A glutamate near the end of the target chain offered a binder two handles, its charged side chain and its exposed backbone. It sat in a loop of a Staphylococcus replication initiator A N-terminal domain-containing protein, here the target of a nanobody (VHH). All structures and binding effects described below were computed, and none was measured.

Target sequence: MGQPNTKHFVIDKILFEKEEYRSLSDGAKLTYGILDDYIKVAIDNKWIDQDGIYIWISSEQLGYILNKSNNTVSKIKKELEEVGLLKQKRVGRSQPNKLYIAEPTE

Starting nanobody, numbered sequentially along the chain: QVQLVESGGGLVRPGGSLRLSCAASGSTSSIYMMGWYRQAPGKQRELVARITRRGSTDYADSVKGRFTISRDNAKNAVYLQMNSLKPEDTAVYYCNALLLTFPAEEYWGQGTQVTVSS

Folding the sequences together gives this model.
């Protein structure tokens, strides 16, 4: 169910079905859906490099959306990295990391 | 890894309609976005329409209101309904797919000719 101008985040059912994704916390599953929603923003802003499409938001911005601390956001990102749904790339000291997501696989 | 096969091109009179189809095969589970680009002789390839797996669409200004992109995720196919065709729509139309993998991957079809003439 997709909409061009939606008021919703979409959470993929596979995150609750496949064993390796079931270990993700509720916060991690929610965060993946939020990041997926940002892919359209990333495409529109041409946030694309040789590693792929990246979402370029700070941990503070993501924490604001989630209403969570930076420490909690960091833990969530590590969860997503461990299951292969997120990759991060450091840009510089005053810059947020680039966040790359992958589609969940069966 | 992903193969894209276009169909539905042809010759049509101004004001007519065509429906393009593109079927994806291979490793299709990671396809996030599919779309259509076109290239007329002597011009650069330009975006026509694209659609994400969530159904979000983006259209070139020149085709808004006349063209409609749709997607069948079960068939891994994308369609372009082209109405009110004009001579300036004449081009080779290419199917494109973007996969969210590490690194991201992009695939192109071979193209299908659309000719709009009197």
């Amino acid at each position: 169910m997709g909409q061009p101008n939606t008021k919703h985040f979409v959470i993929d059912k596979i995150l609750f079905e496949k064993e390796e994704y079931r270990s993700l916390s509720d916060g991690a599953k929610l965060t993946y859906g939020i990041l997926d929603d940002y892919i359209k923003v990333a495409i529109d802003n041409k946030w694309i490099d040789q590693d792929g499409i990246y979402i370029w938001i700070s941990s503070e911005q993501l924490g604001y959306i989630l209403n969570k601390s930076n420490n909690t956001v960091s833990k969530i990102k590590k969860e997503l990295e461990e299951v292969g749904l997120l990759k991060q790339k450091r840009v510089g000291r005053s810059q947020p990391n680039k966040l790359y997501i992958a589609e969940p696989t069966e | 890894q992903v193969q894209l096969v276009e169909s539905g091109g042809g010759l049509v009179r101004p004001g007519g309609s065509l429906r393009l189809s593109c079927a994806a095969s291979g490793s299709t589970s990671s396809i996030y976005m599919m779309g259509w680009y076109r290239q007329a002789p002597g011009k650069q390839r330009e975006l026509v329409a694209r659609i994400t797996r969530r159904g979000s669409t983006d259209y070139a200004d020149s085709v808004k209101g006349r063209f409609t992109i749709s997607r069948d995720n079960a068939k891994n196919a994308v369609y372009l309904q082209m109405n009110s065709l004009k001579p300036e729509d004449t081009a080779v139309y290419y199917c494109n797919a973007l996969l969210l993998t590490f690194p991201a991957e992009e695939y192109w079809g071979q193209g299908t000719q659309v000719t709009v003439s009197s």

That glutamate, Glu103, formed an acidic patch with the target's Asp12 and Asp36, which the starting binder met with Arg53 and Arg54 of CDR2. In CDR3, binder Leu100 and Phe102 lay on a largely hydrophobic surface that included target Ile39, Ile53, Leu86, Tyr100 and Ile101.

## Candidate 1: position 32

Y32N replaced a CDR1 tyrosine that rested on Ile39, in a target helix. The mutant was predicted to bind more avidly than the starting design, and it became the best design so far.

Asn32 hydrogen-bonded to target Glu103 and packed against it. Binder Asp58 also gained contact with target Ile43, while Pro103 left target Asp51. A small amide able to donate a hydrogen bond probably suited this acidic neighbourhood better than a bulky ring.

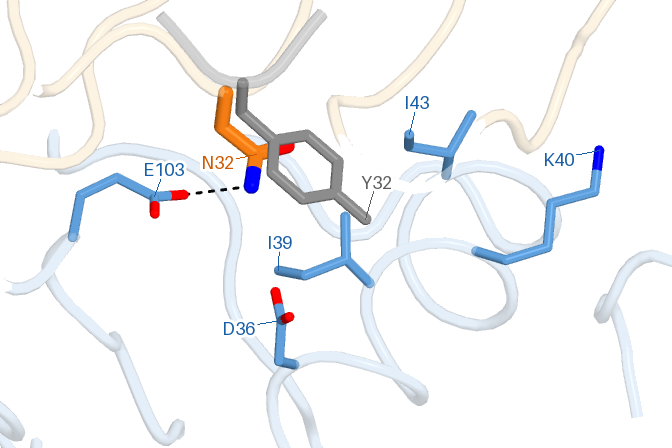
Y32N beside target Asp36, Ile39 and Glu103, with the old side chain in gray, the new one in orange and target residues in blue. Only one of the repeated predictions is pictured each time, with dashes for its possible hydrogen bonds; the text goes by what most predictions agree on, which may be fewer bonds.

## Candidate 2: position 50

R50K changed a CDR2 arginine that only grazed target Ile43 and Ile48. Binding was expected to decrease sharply relative to the best design so far, and the change was dropped.

Lys50 packed on Ile43 and formed a salt bridge with target Asp44, while binder Asp58 lost its contact with Ile43. CDR3 gained some packing as well, so the contacts did not explain the decline.

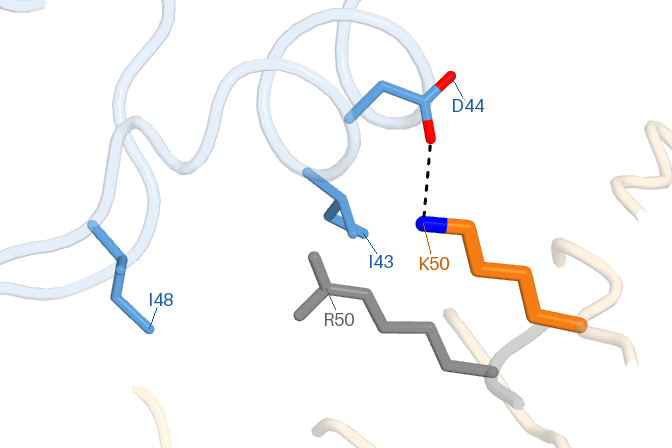
R50K with target Ile43, Asp44 and Ile48.

## Candidate 3: position 30

S30R lengthened a CDR1 serine that had made only faint contact with target Glu103 and Thr105. With this change, predicted binding improved, and Arg30 was carried forward.

The arginine lay against Glu103 and hydrogen-bonded to its backbone, and binder Ser29 came to rest on target Glu106. The longer side chain probably helped by reaching this loop, whose acidic character would also favor a positive charge.

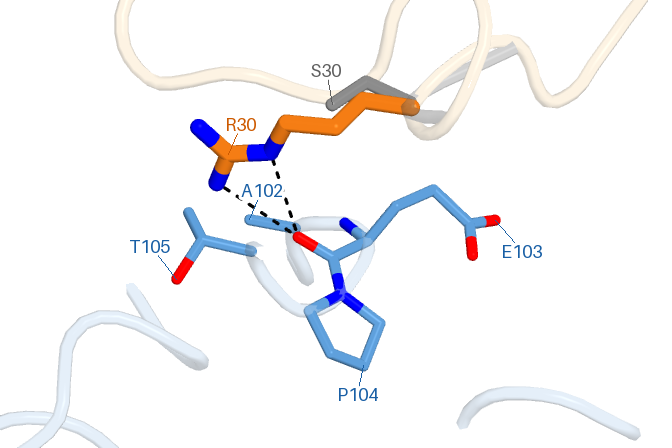
S30R next to target Ala102, Glu103, Pro104 and Thr105.

## Candidate 4: positions 55 and 100

G55H/L100F combined changes in CDR2 and CDR3. Gly55 had just brushed target Pro4, while Leu100 packed on target Ile53 and Ala102 and made a backbone-to-backbone hydrogen bond with Glu103. The double mutant was predicted to bind more avidly than the best design so far, and both changes were kept.

His55 made no lasting contact with the target. Phe100 preserved the backbone bond and spread across Ile39, Ile53, Ile101, Ala102 and Glu103. Fuller coverage of this hydrophobic patch was a plausible reason for the gain, although neither change was tested alone.

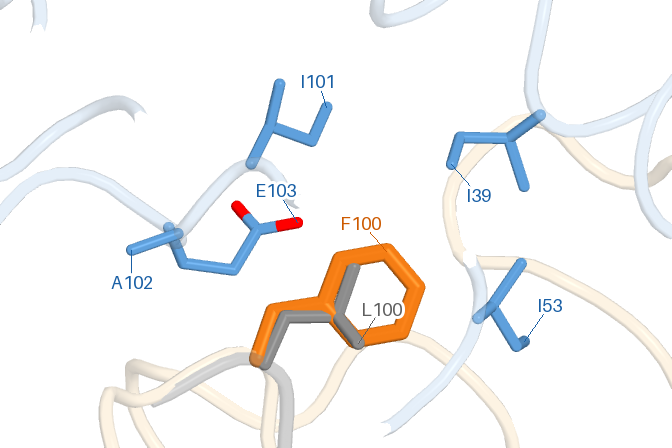
L100F among target Ile39, Ile53, Ile101, Ala102 and Glu103.

## Candidate 5: position 50

R50G removed the side chain of binder Arg50, which now lay near the like charge of target Lys46. Binding was expected to stay about level with the best design so far, and Arg50 was retained.

Gly50 had no steady contact, and binder Met33 lost its packing on target Ile53. Relief of charge repulsion may have offset that loss, or the arginine may simply have contributed little.

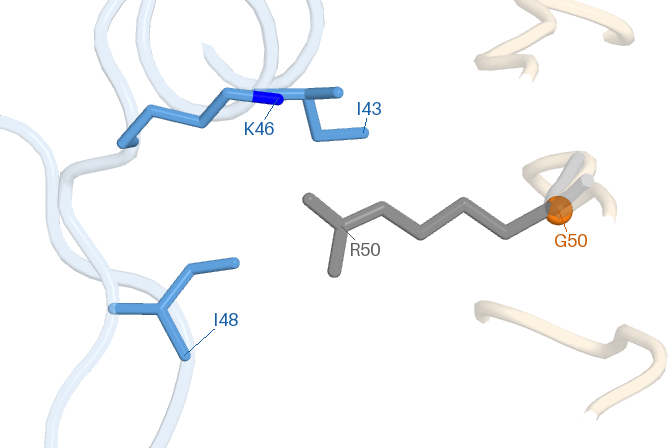
R50G near target Ile43, Lys46 and Ile48.

## Candidate 6: positions 32 and 50

N32Q/R50H lengthened the amide that bonded to and packed on target Glu103, and replaced the arginine near target Lys46. With both introduced, modelled binding weakened greatly, so the pair was discarded.

Gln32 hydrogen-bonded to Asp36 and Glu103 but did not pack on the latter, and His50 held no stable contact. Binder Met33, Asp58 and Phe100 lost packing on target Ile53, Ile43 and Glu103, respectively. The added hydrogen bond apparently could not make up for a looser fit, which either change might have caused.

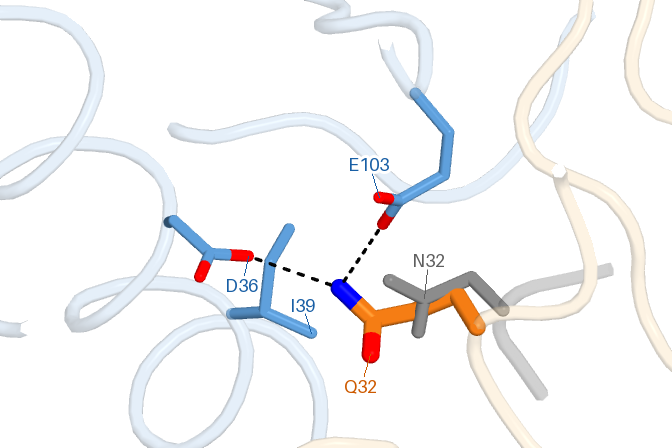
N32Q with target Asp36, Ile39 and Glu103.

## Candidate 7: position 102

F102M replaced the CDR3 ring that lay on target Leu85, Leu86, Lys87, Tyr100, Ile101 and Ala102. The mutant was predicted to bind far less avidly than the best design so far and was set aside.

Its placement on the target was too uncertain for contacts to be read. Methionine is hydrophobic but narrow and flexible, and it probably could not stand in for a flat ring across these strands.

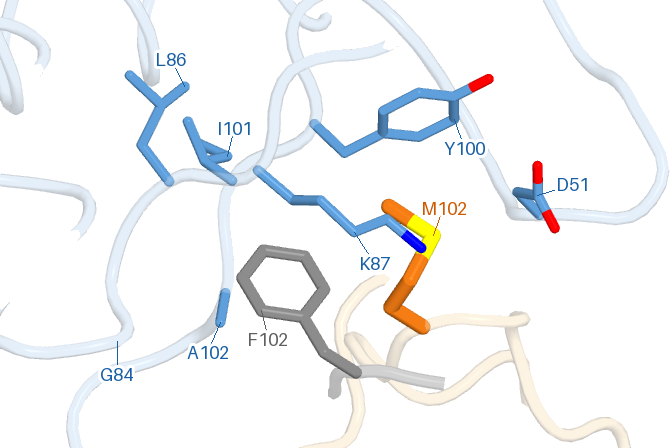
F102M laid onto the earlier design's pose, with target Leu86, Lys87, Tyr100, Ile101 and Ala102.

## Candidate 8: position 54

R54G removed a CDR2 arginine that packed on target Val10 and Asp36 and formed salt bridges with Asp12 and Asp36. Binding was expected to fall steeply relative to the best design so far, and Arg54 stayed.

No reliable binding arrangement emerged. Glycine has neither charge nor reach, so it presumably left the aspartates without a key partner.

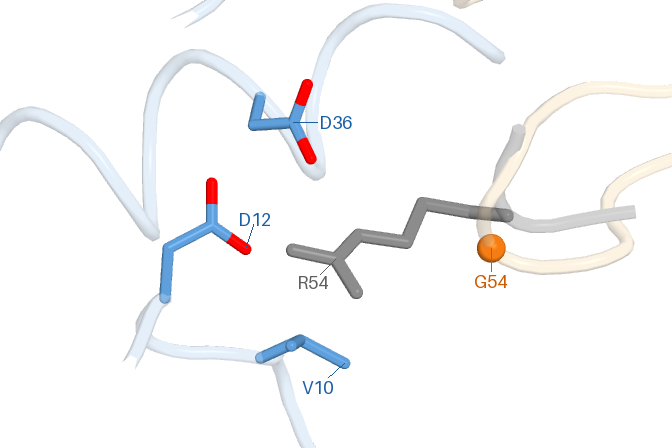
R54G facing target Val10, Asp12 and Asp36.

## Candidate 9: positions 54 and 100

R54N/F100L exchanged the arginine bridging target Asp12 and Asp36 for an amide, and returned the ring on the Ile39 and Ile53 patch to leucine. Predicted binding became much weaker, and neither change was kept.

Asn54 still touched Val10 and hydrogen-bonded to Asp36, as binder Asn32 now did too, but the salt bridges at position 54 were gone. Leu100 kept its backbone bond to Glu103 yet no longer packed on that residue or Ile53. Lost charge and thinner packing may both have mattered.

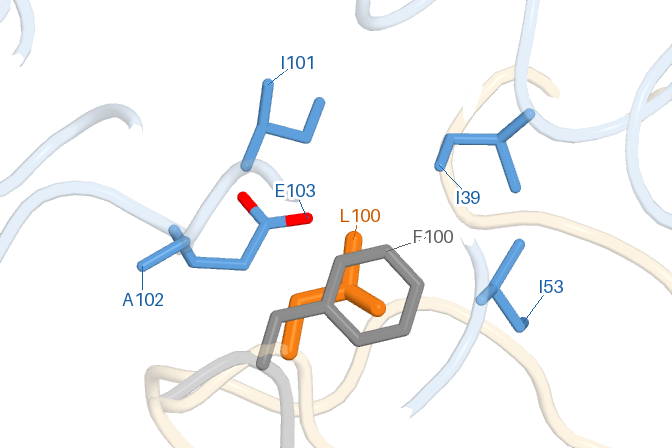
F100L among target Ile39, Ile53, Ile101, Ala102 and Glu103.

## Candidate 10: position 29

S29L enlarged the CDR1 serine that rested on target Glu106. The mutant was predicted to bind much less avidly than the best design so far and was not carried forward.

Leu29 found no steady partner. Binder Arg30 gave up its hydrogen bond to the Glu103 backbone and formed a salt bridge with target Asp12, while Asn32 and Arg53 stopped packing on Glu103. A bulky nonpolar group beside the acidic tail may have shifted CDR1.

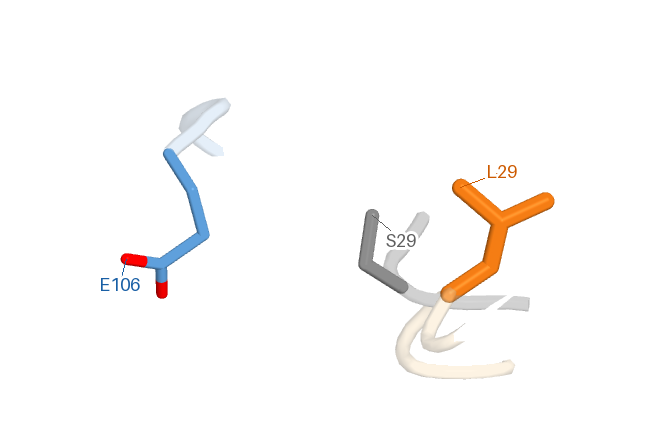
S29L near target Glu106.

## Candidate 11: position 29

S29P put proline in place of the same serine against target Glu106. Binding was expected to decrease greatly relative to the best design so far, so Ser29 remained.

Pro29 did not stay in contact with the target. The Arg30 hydrogen bond to Glu103 disappeared again, along with the packing of binder Phe100 on that glutamate. Both replacements suggested that a small, polar serine helped CDR1 settle against the target loop.

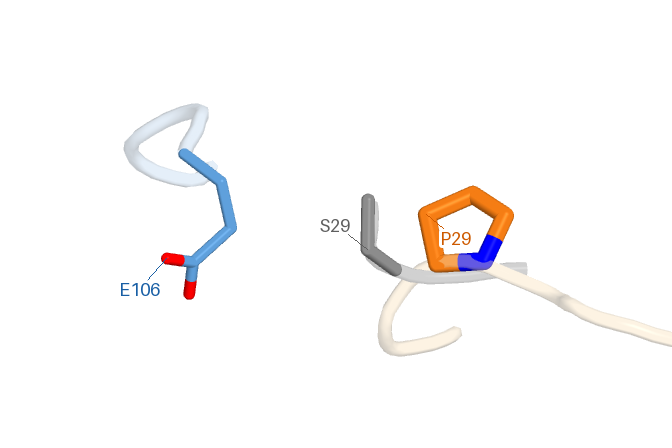
S29P near target Glu106.

## Candidate 12: positions 33 and 54

M33L/R54N changed the CDR1 methionine lying on target Ile43 and Ile53, together with the arginine paired with Asp12 and Asp36. With these introduced, computed binding weakened severely, and both were dropped.

Leu33 reached only Ile43, and Asn54 made only a hydrogen bond to Asp36. Binder Arg30 paired with Asp12 and lost its bond to the Glu103 backbone, while Ser29 and Asn32 lost their packing on the target loop. Arg30 may have been drawn toward the vacated aspartate, but the effects of the two changes could not be separated.

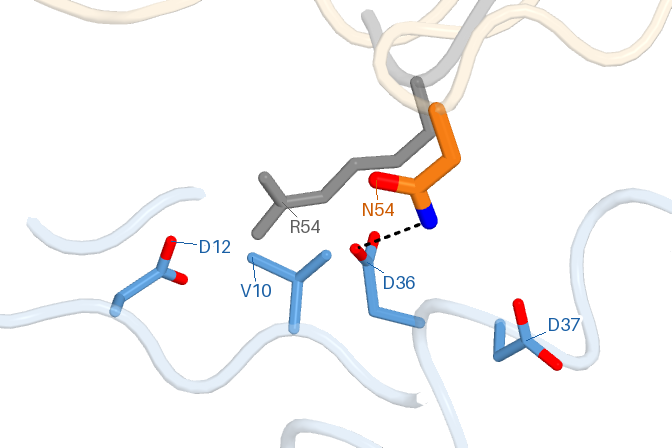
R54N with target Val10, Asp12, Asp36 and Asp37.

## Candidate 13: positions 53 and 54

R53E/R54K altered both arginines over the acidic patch. Arg53 had formed salt bridges with target Asp12, Asp36 and Glu103, and Arg54 with the two aspartates. The mutant was predicted to bind far less avidly than the best design so far and was discarded.

It could not be placed on the target with confidence. Glu53 would probably be repelled by the surrounding carboxylates, so this pair left open whether lysine alone could serve at position 54.

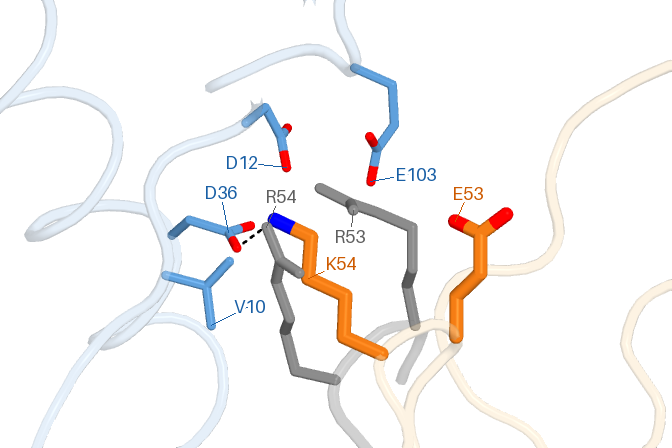
R53E/R54K with target Val10, Asp12, Asp36 and Glu103.

## Candidate 14: position 32

N32L replaced the asparagine that bonded to and packed on target Glu103 with a nonpolar residue of similar size. Binding was expected to drop sharply relative to the best design so far, and Asn32 was retained.

The modelled complex was too uncertain to interpret. Leucine's side chain cannot hydrogen-bond, which suggested that the benefit of Asn32 came from its polarity as well as its compactness.

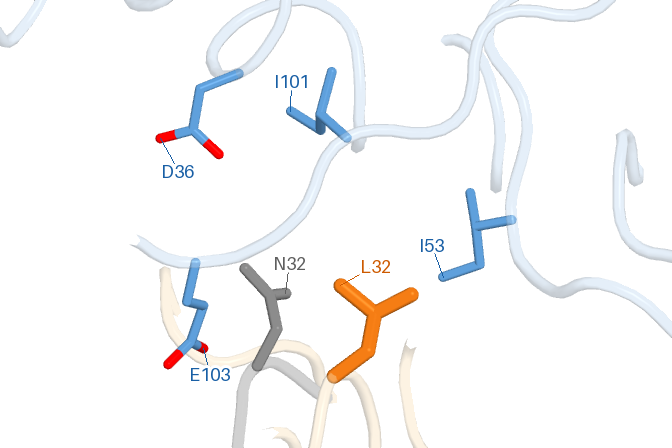
N32L among target Asp36, Ile53, Ile101 and Glu103.

## Candidate 15: position 54

R54Y substituted an aromatic ring for the arginine that lay on target Val10 and bridged Asp12 and Asp36. With tyrosine introduced, predicted binding weakened greatly, and the change was not kept.

No dependable pose was found. Tyrosine offers bulk and a hydroxyl but no positive charge, so, like glycine and asparagine, it probably could not satisfy the aspartates.

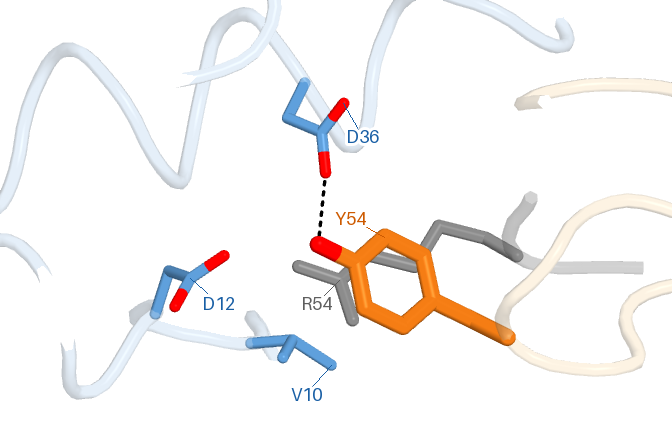
R54Y facing target Val10, Asp12 and Asp36.

## Candidate 16: positions 30 and 102

R30M/F102E changed the arginine bonded to the target's Glu103 backbone and the ring lying across Leu86, Lys87, Tyr100 and their neighbours. The mutant was predicted to bind much less avidly than the best design so far and was set aside.

The binder adopted a different pose, in which Met30 had no stable contact and Glu102 formed a salt bridge with target Lys87. That ion pair seemed a poor substitute for broad aromatic packing, although the loss of Arg30 may have contributed too.

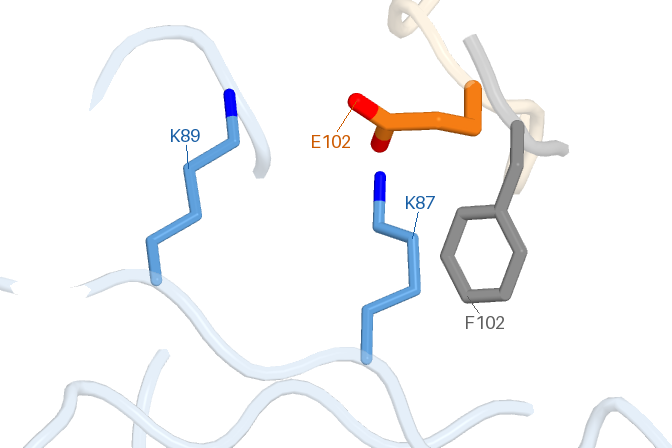
F102E with target Lys87 and Lys89, the earlier binder laid onto the variant's pose.

## Candidate 17: positions 31 and 56

I31Y/S56A changed a CDR1 isoleucine that skimmed target Glu103 and a CDR2 serine that packed on target Lys40. Binding was expected to decrease steeply relative to the best design so far, and both changes were dropped.

Ala56 still lay on Lys40, while Tyr31 made no consistent contact. Binder Ser29 left Glu106, and Arg30 let go of Glu103. The larger ring may have disturbed CDR1, but a role for the missing serine hydroxyl could not be excluded.

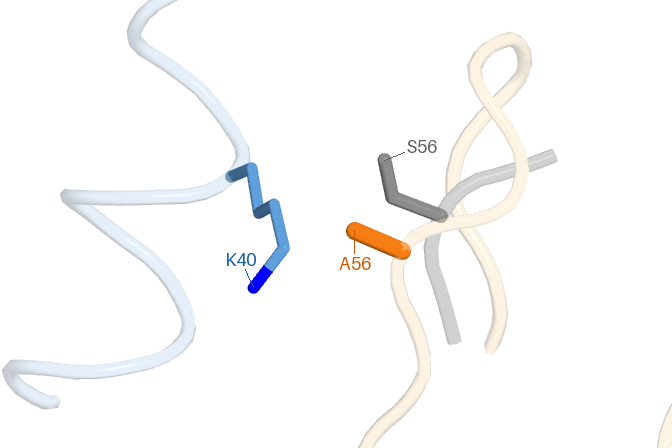
S56A beside target Lys40.

## The resulting design

The best design overall was candidate 4, carrying S30R/Y32N/G55H/L100F. It was predicted to bind far better than the starting nanobody, and its interface was modelled with confidence.

Final sequence: QVQLVESGGGLVRPGGSLRLSCAASGSTSRINMMGWYRQAPGKQRELVARITRRHSTDYADSVKGRFTISRDNAKNAVYLQMNSLKPEDTAVYYCNALLFTFPAEEYWGQGTQVTVSS

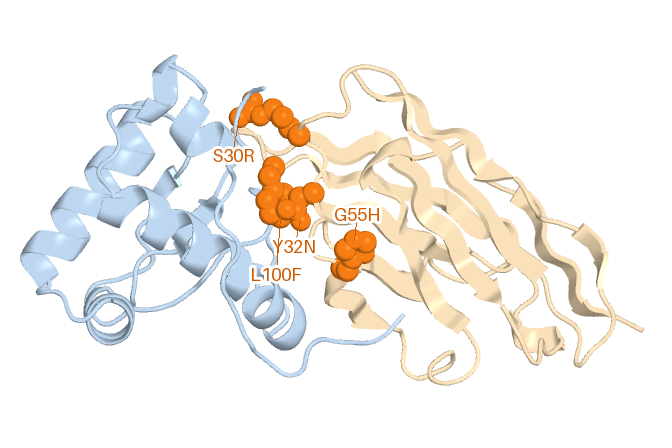
The final complex, with the target in pale blue, the binder in pale orange and side chains that differ from the start as orange spheres.

## What the target wanted

The predictions favored positive charge over target Asp12, Asp36 and Glu103, supplied by binder Arg53 and Arg54. They also favored a close, polar fit to the target's Glu103 loop, with a small serine at binder position 29, a long arginine at 30 and a compact amide at 32.

On the hydrophobic surface, they favored an aromatic ring at binder position 102, across target Leu86, Lys87 and Tyr100. Phe100, covering target Ile39 and Ile53 while bonding to the Glu103 backbone, also appeared to suit the site, though it was never changed alone. Arg50 seemed dispensable, but lysine there was strongly disfavored.

The changes to avoid, by these predictions, were those that removed positive charge from the acidic patch, replaced Phe102 or loosened CDR1 from Glu103. A new salt bridge elsewhere did not rescue any such candidate.